Scientist: The target is a NUDIX hydrolase from Rhodobacterales: MIQLPLRISKRHQRLARTQFAALPWRMAGDGLEICLVTSRGRGRWILPKGWPMDGVTPAQAATIEAREEAGLLGQPEDRCLGLWSYVKSGAPHVAMVFPLRVDRVLDDWPERGQRRRKWFSPARAAAKLDAPDLHRMLLGFEPMPQMPEPAAHPAAS

The starting design is a 75-residue minibinder: ESEEEKKAQIAALEALIEQLKNPEADTSHVEAPEAYKEYYDDLIVFSGYITNDPEKQKQIVISVLESALELVKKA

Where do they meet?

Colleague: Mostly on the target's strands. The binder's second helix sets Tyr39 against target Arg17, Pro92 and His93, and Phe46 against target Thr18, Phe20 and Met96. Its third helix lies along target Leu83, Ser85 and Tyr86. All structures and outcomes here are computed predictions, untested by experiment.

Scientist: Take that design as the parent sequence. Estimate what happens to binding with threonines in place of Glu38 and Tyr39, tryptophan in place of Val45 and leucine in place of Ile50.

Colleague: It likely suffers. In the parent, Glu38 touches target Leu15, Ile50 meets target Cys80 and Leu83, and Val45 has no stable partner. The mutant cannot be placed reliably. Losing the Tyr39 ring may matter, but these changes cannot be separated.

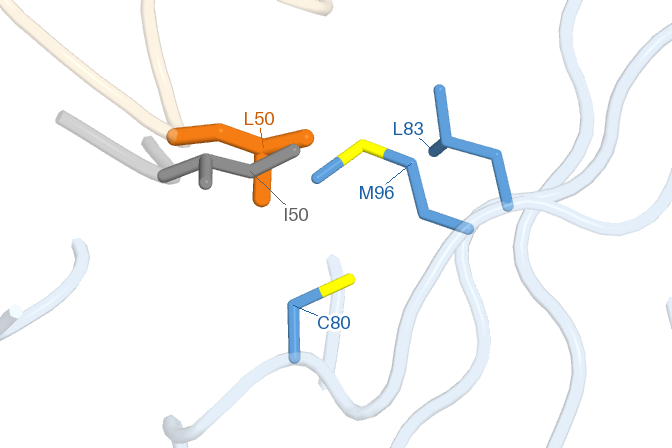
Leucine in place of Ile50 near target Cys80, Leu83 and Met96, with the old side chain gray, the new one orange and target residues blue. Here and below, any dashes link polar atoms that lie close in one sampled model; the text follows the consensus of the predictions, so the two can differ.

Scientist: What's the effect of serine in place of Ala35, lysine in place of Tyr39, arginine in place of Phe46 and valine in place of Ile50?

Colleague: Negative, as predicted, with no dependable bound arrangement. Ala35, in a loop, only grazes target Arg17. More suspect is trading two interface rings for positive charges on a largely nonpolar surface.

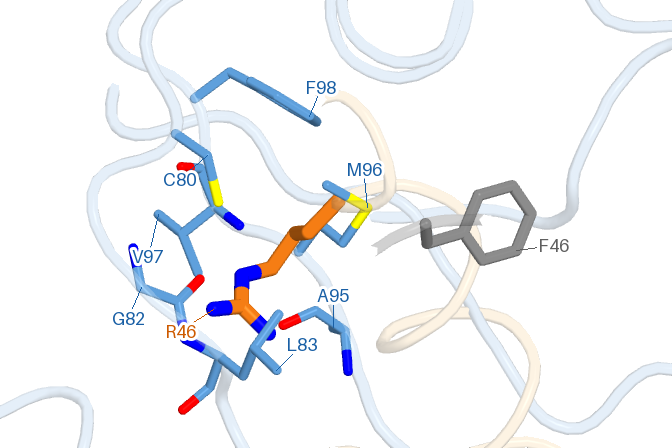
Arginine in place of Phe46, overlaid on the parent's pose, near target Leu83, Met96 and Phe98.

Scientist: Can you tell me whether glutamine in place of Glu34 improves or worsens binding?

Colleague: Neither; the prediction looks neutral. This loop position makes no lasting target contact, charged or not.

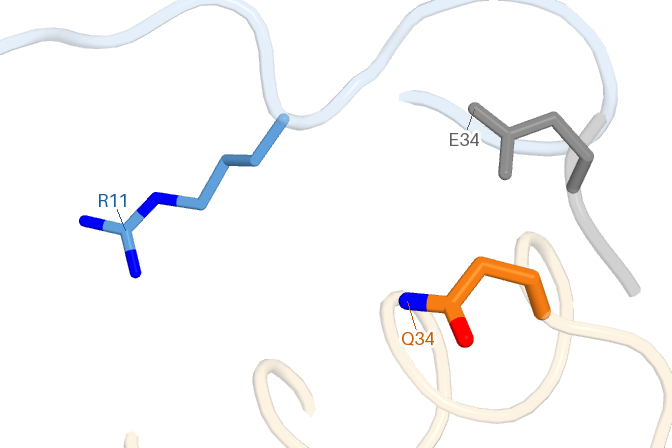
Glutamine in place of Glu34, with target Arg11.

Scientist: Estimate whether glutamine in place of Tyr49 improves, impairs or maintains binding.

Colleague: Likely maintains it. The second-helix tyrosine touches target Gln3 and Met96, and glutamine keeps the latter contact, so the ring seems dispensable.

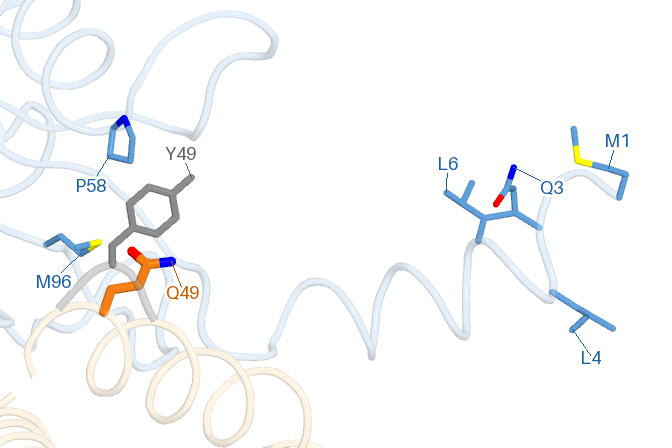
Glutamine in place of Tyr49, near target Gln3 and Met96.

Scientist: What's the effect of tyrosine in place of Gln9 and phenylalanine in place of Asn52?

Colleague: Neutral, by prediction. In the first helix, tyrosine trades a hydrogen bond to the target's Gly90 backbone for packing along Gly90, Ala91 and Pro92. The loop phenylalanine newly reaches target Met1. Extra contact need not mean a better design.

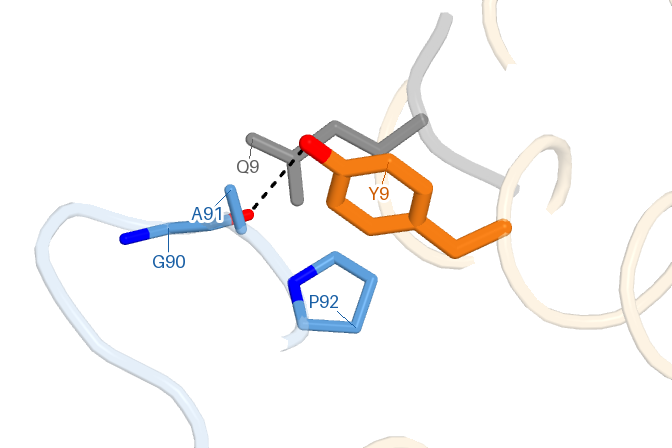
Tyrosine in place of Gln9, beside target Gly90, Ala91 and Pro92.

Scientist: Does leucine in place of Ile60 improve or worsen binding?

Colleague: Neither is expected. This third-helix residue goes from brushing target Leu83 to resting against it, with similar hydrophobic bulk. The starting design remains the parent sequence.

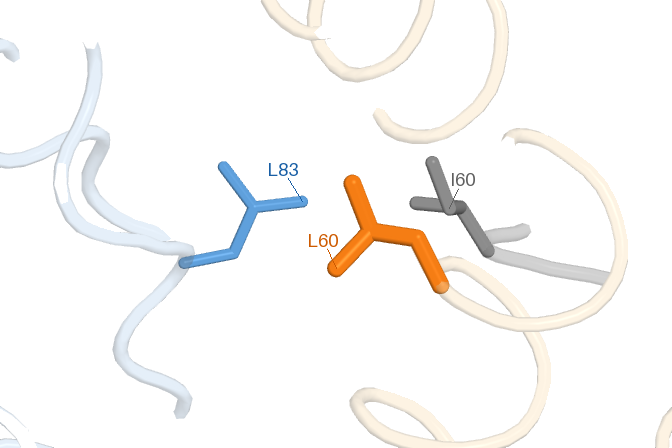
Leucine in place of Ile60, beside target Leu83.

Scientist: What's your estimate for leucine in place of Phe46?

Colleague: It likely improves binding greatly. Leucine keeps target Thr18 and Met96, leaves Phe20 and gains Leu83 and Val94. Binder Asp42 also gains contact with target Leu15 and hydrogen bonds to the backbone of Ala16 and Arg17. The smaller, branched side chain may let the helix settle better. This mutant becomes the parent sequence.

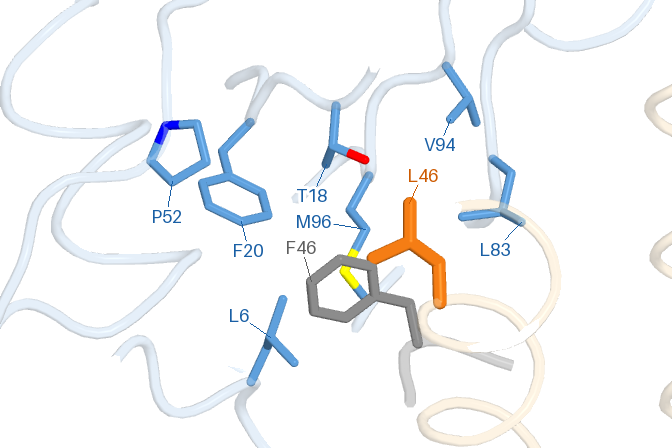
Leucine in place of Phe46, among target Thr18, Phe20, Leu83, Val94 and Met96.

Scientist: What's the effect of isoleucine in place of Tyr39 and alanine in place of Val64?

Colleague: Strongly negative in the prediction, leaving the binder's placement uncertain. Both side chains shrink where they meet the target, Tyr39 around target Pro92 and Val64 at target Leu83, which could loosen both helices.

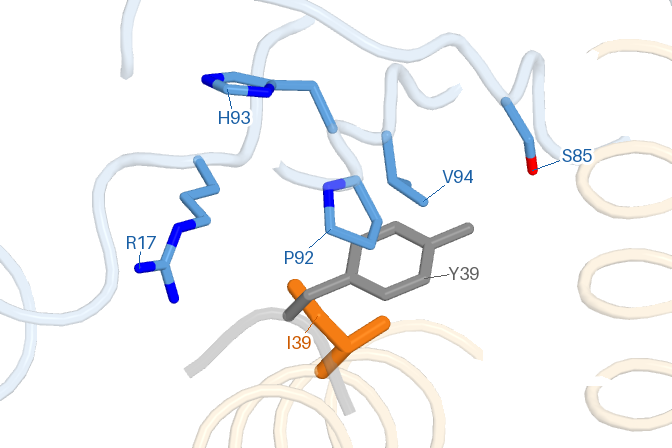
Isoleucine in place of Tyr39, near target Arg17, Pro92 and His93.

Scientist: Is binding better or worse with asparagine in place of Tyr39 and phenylalanine in place of Leu46?

Colleague: Predicted to be far worse, with no trustworthy pose. Phenylalanine undoes the favorable leucine fit against target Leu83 and Val94, so asparagine's own share is unclear.

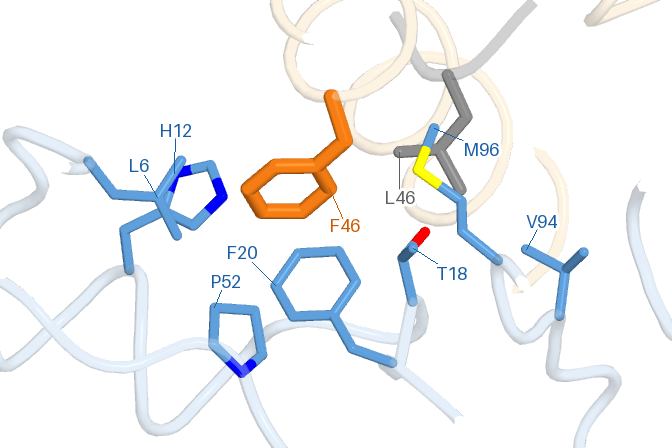
Phenylalanine in place of Leu46, near target Thr18, Phe20, Val94 and Met96.

Scientist: Estimate the result of leucine in place of Glu38, serine in place of Tyr49, alanine in place of Val64 and arginine in place of Lys74.

Colleague: Binding is likely maintained. Arginine preserves a salt bridge to target Asp130, but Glu38's bridge to target Arg17 goes, as do Asp42's recently gained contacts. Serine and alanine only skim the target. The contacts don't explain why these losses are tolerated, but tolerance of Ala64 points to Tyr39 as the trouble in the earlier isoleucine and alanine pair.

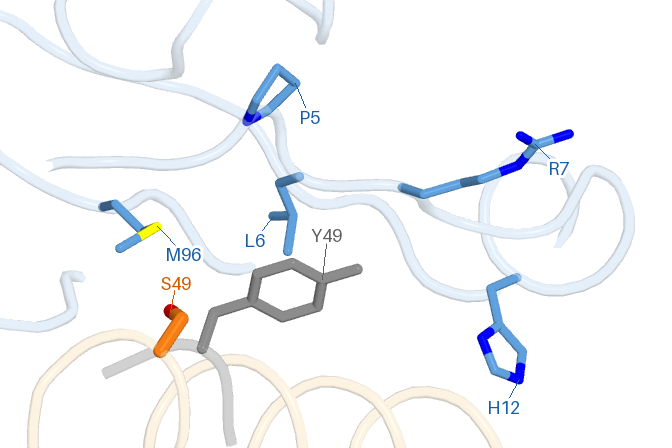
Serine in place of Tyr49, near target Leu6 and Met96.

Scientist: What's the effect of glycine in place of Glu1, glutamine in place of Lys56, threonine in place of Ile60 and isoleucine in place of Val64?

Colleague: Strongly negative, as computed. Positions 1 and 56 have no steady partners. Thr60 largely withdraws from target Leu83, while Ile64 keeps that contact and adds a backbone hydrogen bond with target Ser85. Binder Glu38 and Ser63 lose their links to target Arg17 and Arg136, respectively. The interface may shift, though no single change can be blamed.

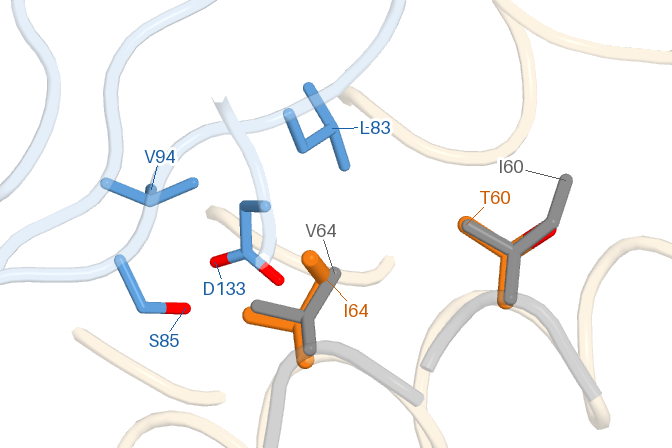
Isoleucine in place of Val64 and threonine in place of Ile60, near target Leu83 and Ser85.

Scientist: Do alanine in place of Ser47 and asparagine in place of Val64 improve or worsen binding?

Colleague: They improve predicted binding. Asparagine stays against target Leu83 and hydrogen-bonds to Ser85, while alanine gives up a faint touch on Leu83. Binder Glu38 and Leu71 gain packing against target Arg17 and Tyr86, respectively. An amide plausibly suits the serine hydroxyl, though alanine may also steady its helix. Both changes join the parent sequence.

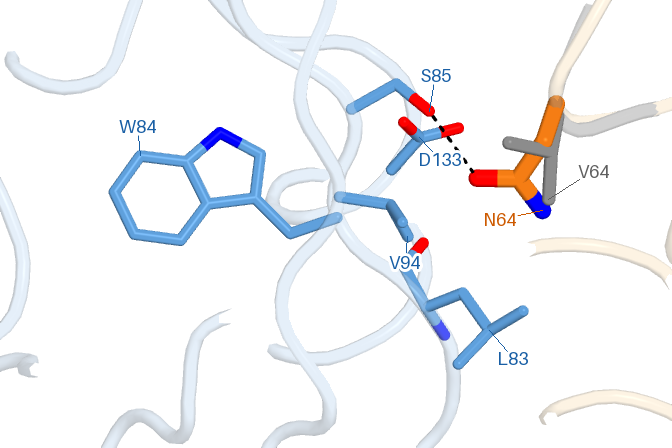
Asparagine in place of Val64, near target Leu83 and Ser85.

Scientist: Estimate how binding responds to phenylalanine in place of Tyr39 and methionine in place of Leu71.

Colleague: It likely falls sharply. In this parent, Tyr39 hydrogen-bonds to target Ser85. Phenylalanine, lacking the hydroxyl, loses that bond and the contacts with target Arg17 and Val94. Methionine keeps target Tyr86 but loses Val87. Binder Asp42 gains a salt bridge to target Arg17 while releasing Leu15 and Ala16. The hydroxyl may be important, but methionine could share the blame.

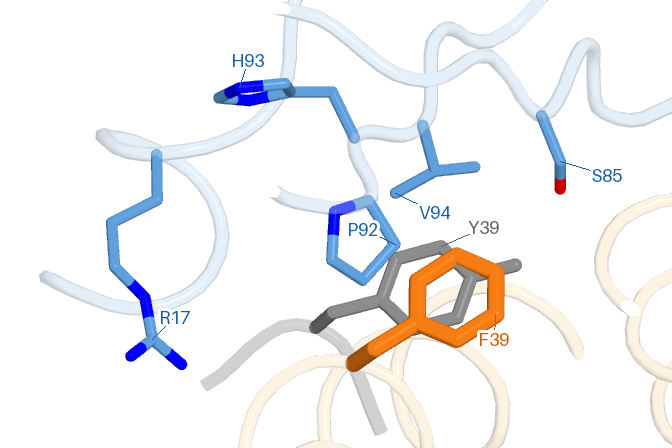
Phenylalanine in place of Tyr39, near target Arg17, Ser85 and Val94.

Scientist: What's the effect of isoleucine in place of Tyr39, histidine in place of Val45, serine in place of Tyr49 and alanine in place of Asn64?

Colleague: Very negative, by prediction, and no pose is convincing. Both hydrogen-bond partners of target Ser85 are removed, a plausible cause. So are the valine against target Leu15 and the ring against target Met1, Gln3 and Met96.

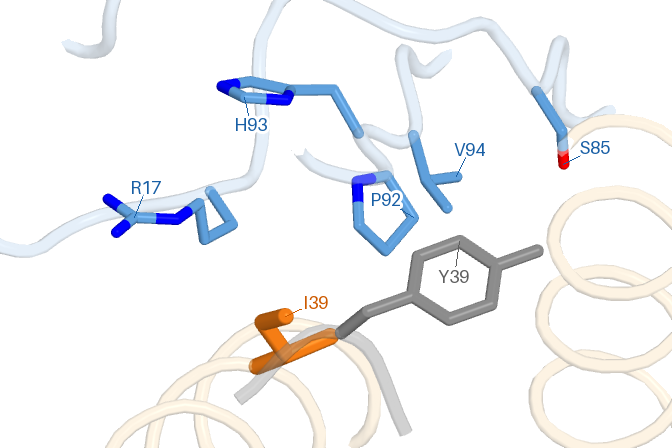
Isoleucine in place of Tyr39, near target Ser85, Pro92 and His93.

Scientist: Can you tell me whether methionine in place of Glu1 helps or hurts?

Colleague: Neither; modelled binding is about the same. The binder's first residue has no stable target contact either way, and the parent sequence stays.

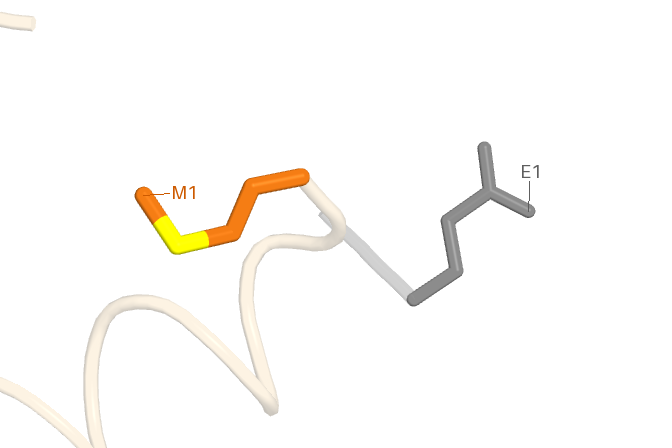
Methionine in place of Glu1, with the old binder overlaid on the new pose and no target residue close enough to draw.

Scientist: What's your estimate for arginines in place of Tyr39 and Glu70?

Colleague: They likely impair binding severely, and the mutant has no clear placement. Glu70 lacks a steady partner, so suspicion falls on position 39, where a positive charge would replace the ring beside target Arg17.

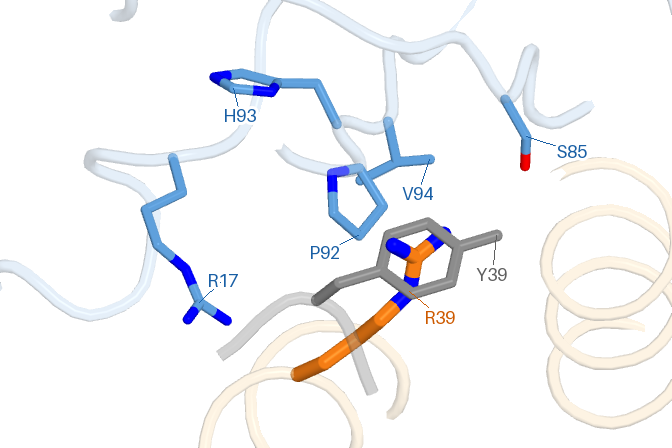
Arginine in place of Tyr39, near target Arg17, Ser85 and Pro92.

Scientist: What's the effect of methionine in place of Val45 and tyrosine in place of Glu70?

Colleague: Neutral, as modelled. Position 45 moves from target Leu15 to Arg14, and tyrosine hydrogen-bonds to target Asp130 and leans on Pro132. The salt bridge with target Arg17 passes from binder Glu38 to Asp42, and Tyr39 loses touch with that arginine. Gains and losses may cancel.

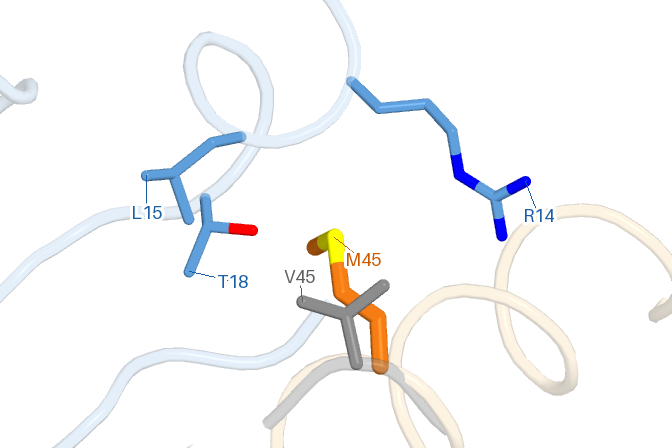
Methionine in place of Val45, near target Arg14, Leu15 and Thr18.

Scientist: Does binding improve or worsen with methionine in place of Glu1, leucine in place of Tyr49, serine in place of Ile50 and histidine in place of Lys74?

Colleague: It is predicted to improve. Leucine keeps target Met96 and makes a backbone hydrogen bond with target Gln3. Serine loosens the packing against target Cys80 and Leu83, histidine drops the salt bridge to target Asp130, and methionine, neutral alone, stays unengaged. These contacts don't readily explain the gain. All four changes enter the parent sequence.

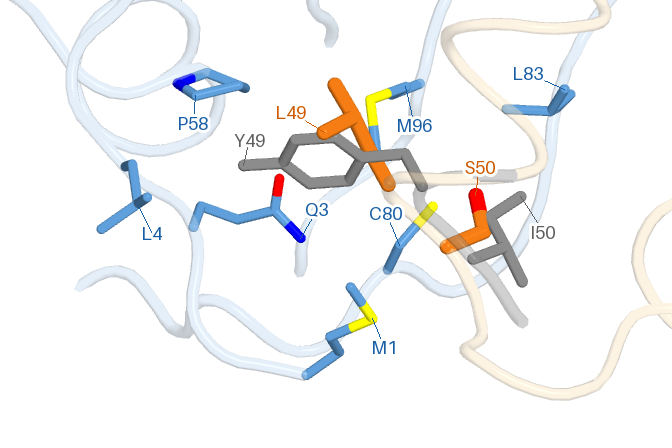
Leucine in place of Tyr49 and serine in place of Ile50, near target Gln3, Cys80, Leu83 and Met96.

Scientist: Estimate the result of lysine in place of Leu43 and arginine in place of Leu49.

Colleague: Binding is likely much impaired, with no reliable pose. The leucines rest on target Val94 and Met96, respectively, and burying charges there is probably costly. Neither change is kept.

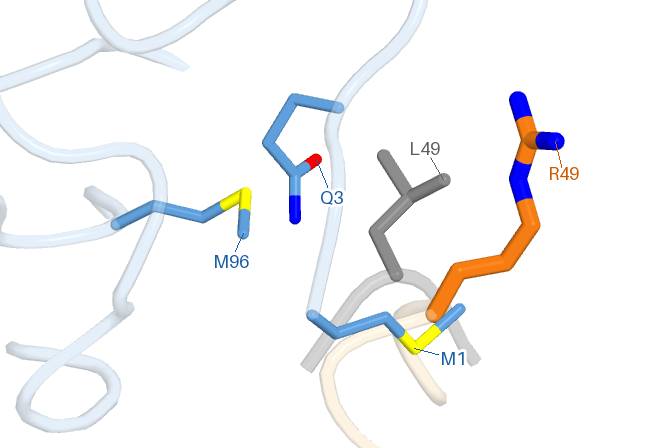
Arginine in place of Leu49, overlaid on the parent's pose, near target Met1, Gln3 and Met96.

Scientist: Which design ranks best overall?

Colleague: The one carrying Met1, Leu46, Ala47, Leu49, Ser50, Asn64 and His74: MSEEEKKAQIAALEALIEQLKNPEADTSHVEAPEAYKEYYDDLIVLAGLSTNDPEKQKQIVISNLESALELVKHA

Its predicted binding is far better than the start's, and its interface is modelled with confidence.

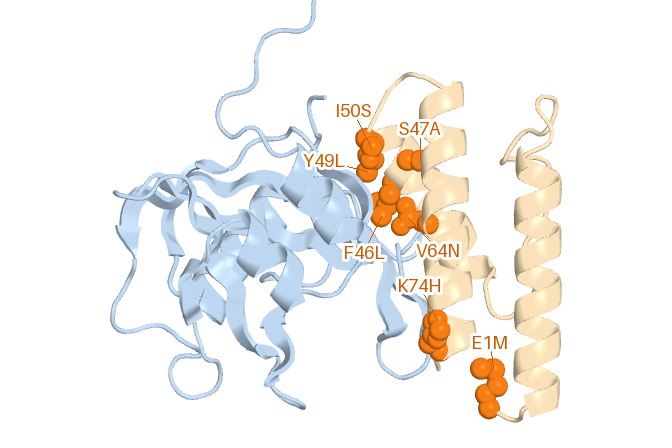
The whole final complex, with the target pale blue, the binder pale orange and side chains that differ from the start as orange spheres.

Scientist: So what does this target want from a binder?

Colleague: The predictions favor a compact aliphatic center over target Leu83, Val94 and Met96, supplied by binder Leu43, Leu46, Leu49 and Ile60. Leucine over phenylalanine at 46 is the clearest preference, since it is seen as a single change. Position 49 is more forgiving and also accepts glutamine.

They favor tyrosine at binder position 39, its ring against target Pro92 and His93 and its hydroxyl available to Ser85. Every mutant replacing it fares worse, although each carries other changes too. Asparagine at 64, introduced alongside Ala47, gives that serine another partner. Around this center, binder Asp42 holds the target backbone from Ala16 to Thr18, Glu38 pairs with target Arg17, and Leu71 covers target Tyr86 and Val87.

The predictions argue against giving up Tyr39, restoring the ring at 46, or bringing positive charges into the nonpolar center. Adding contacts at the rim shows little computed benefit.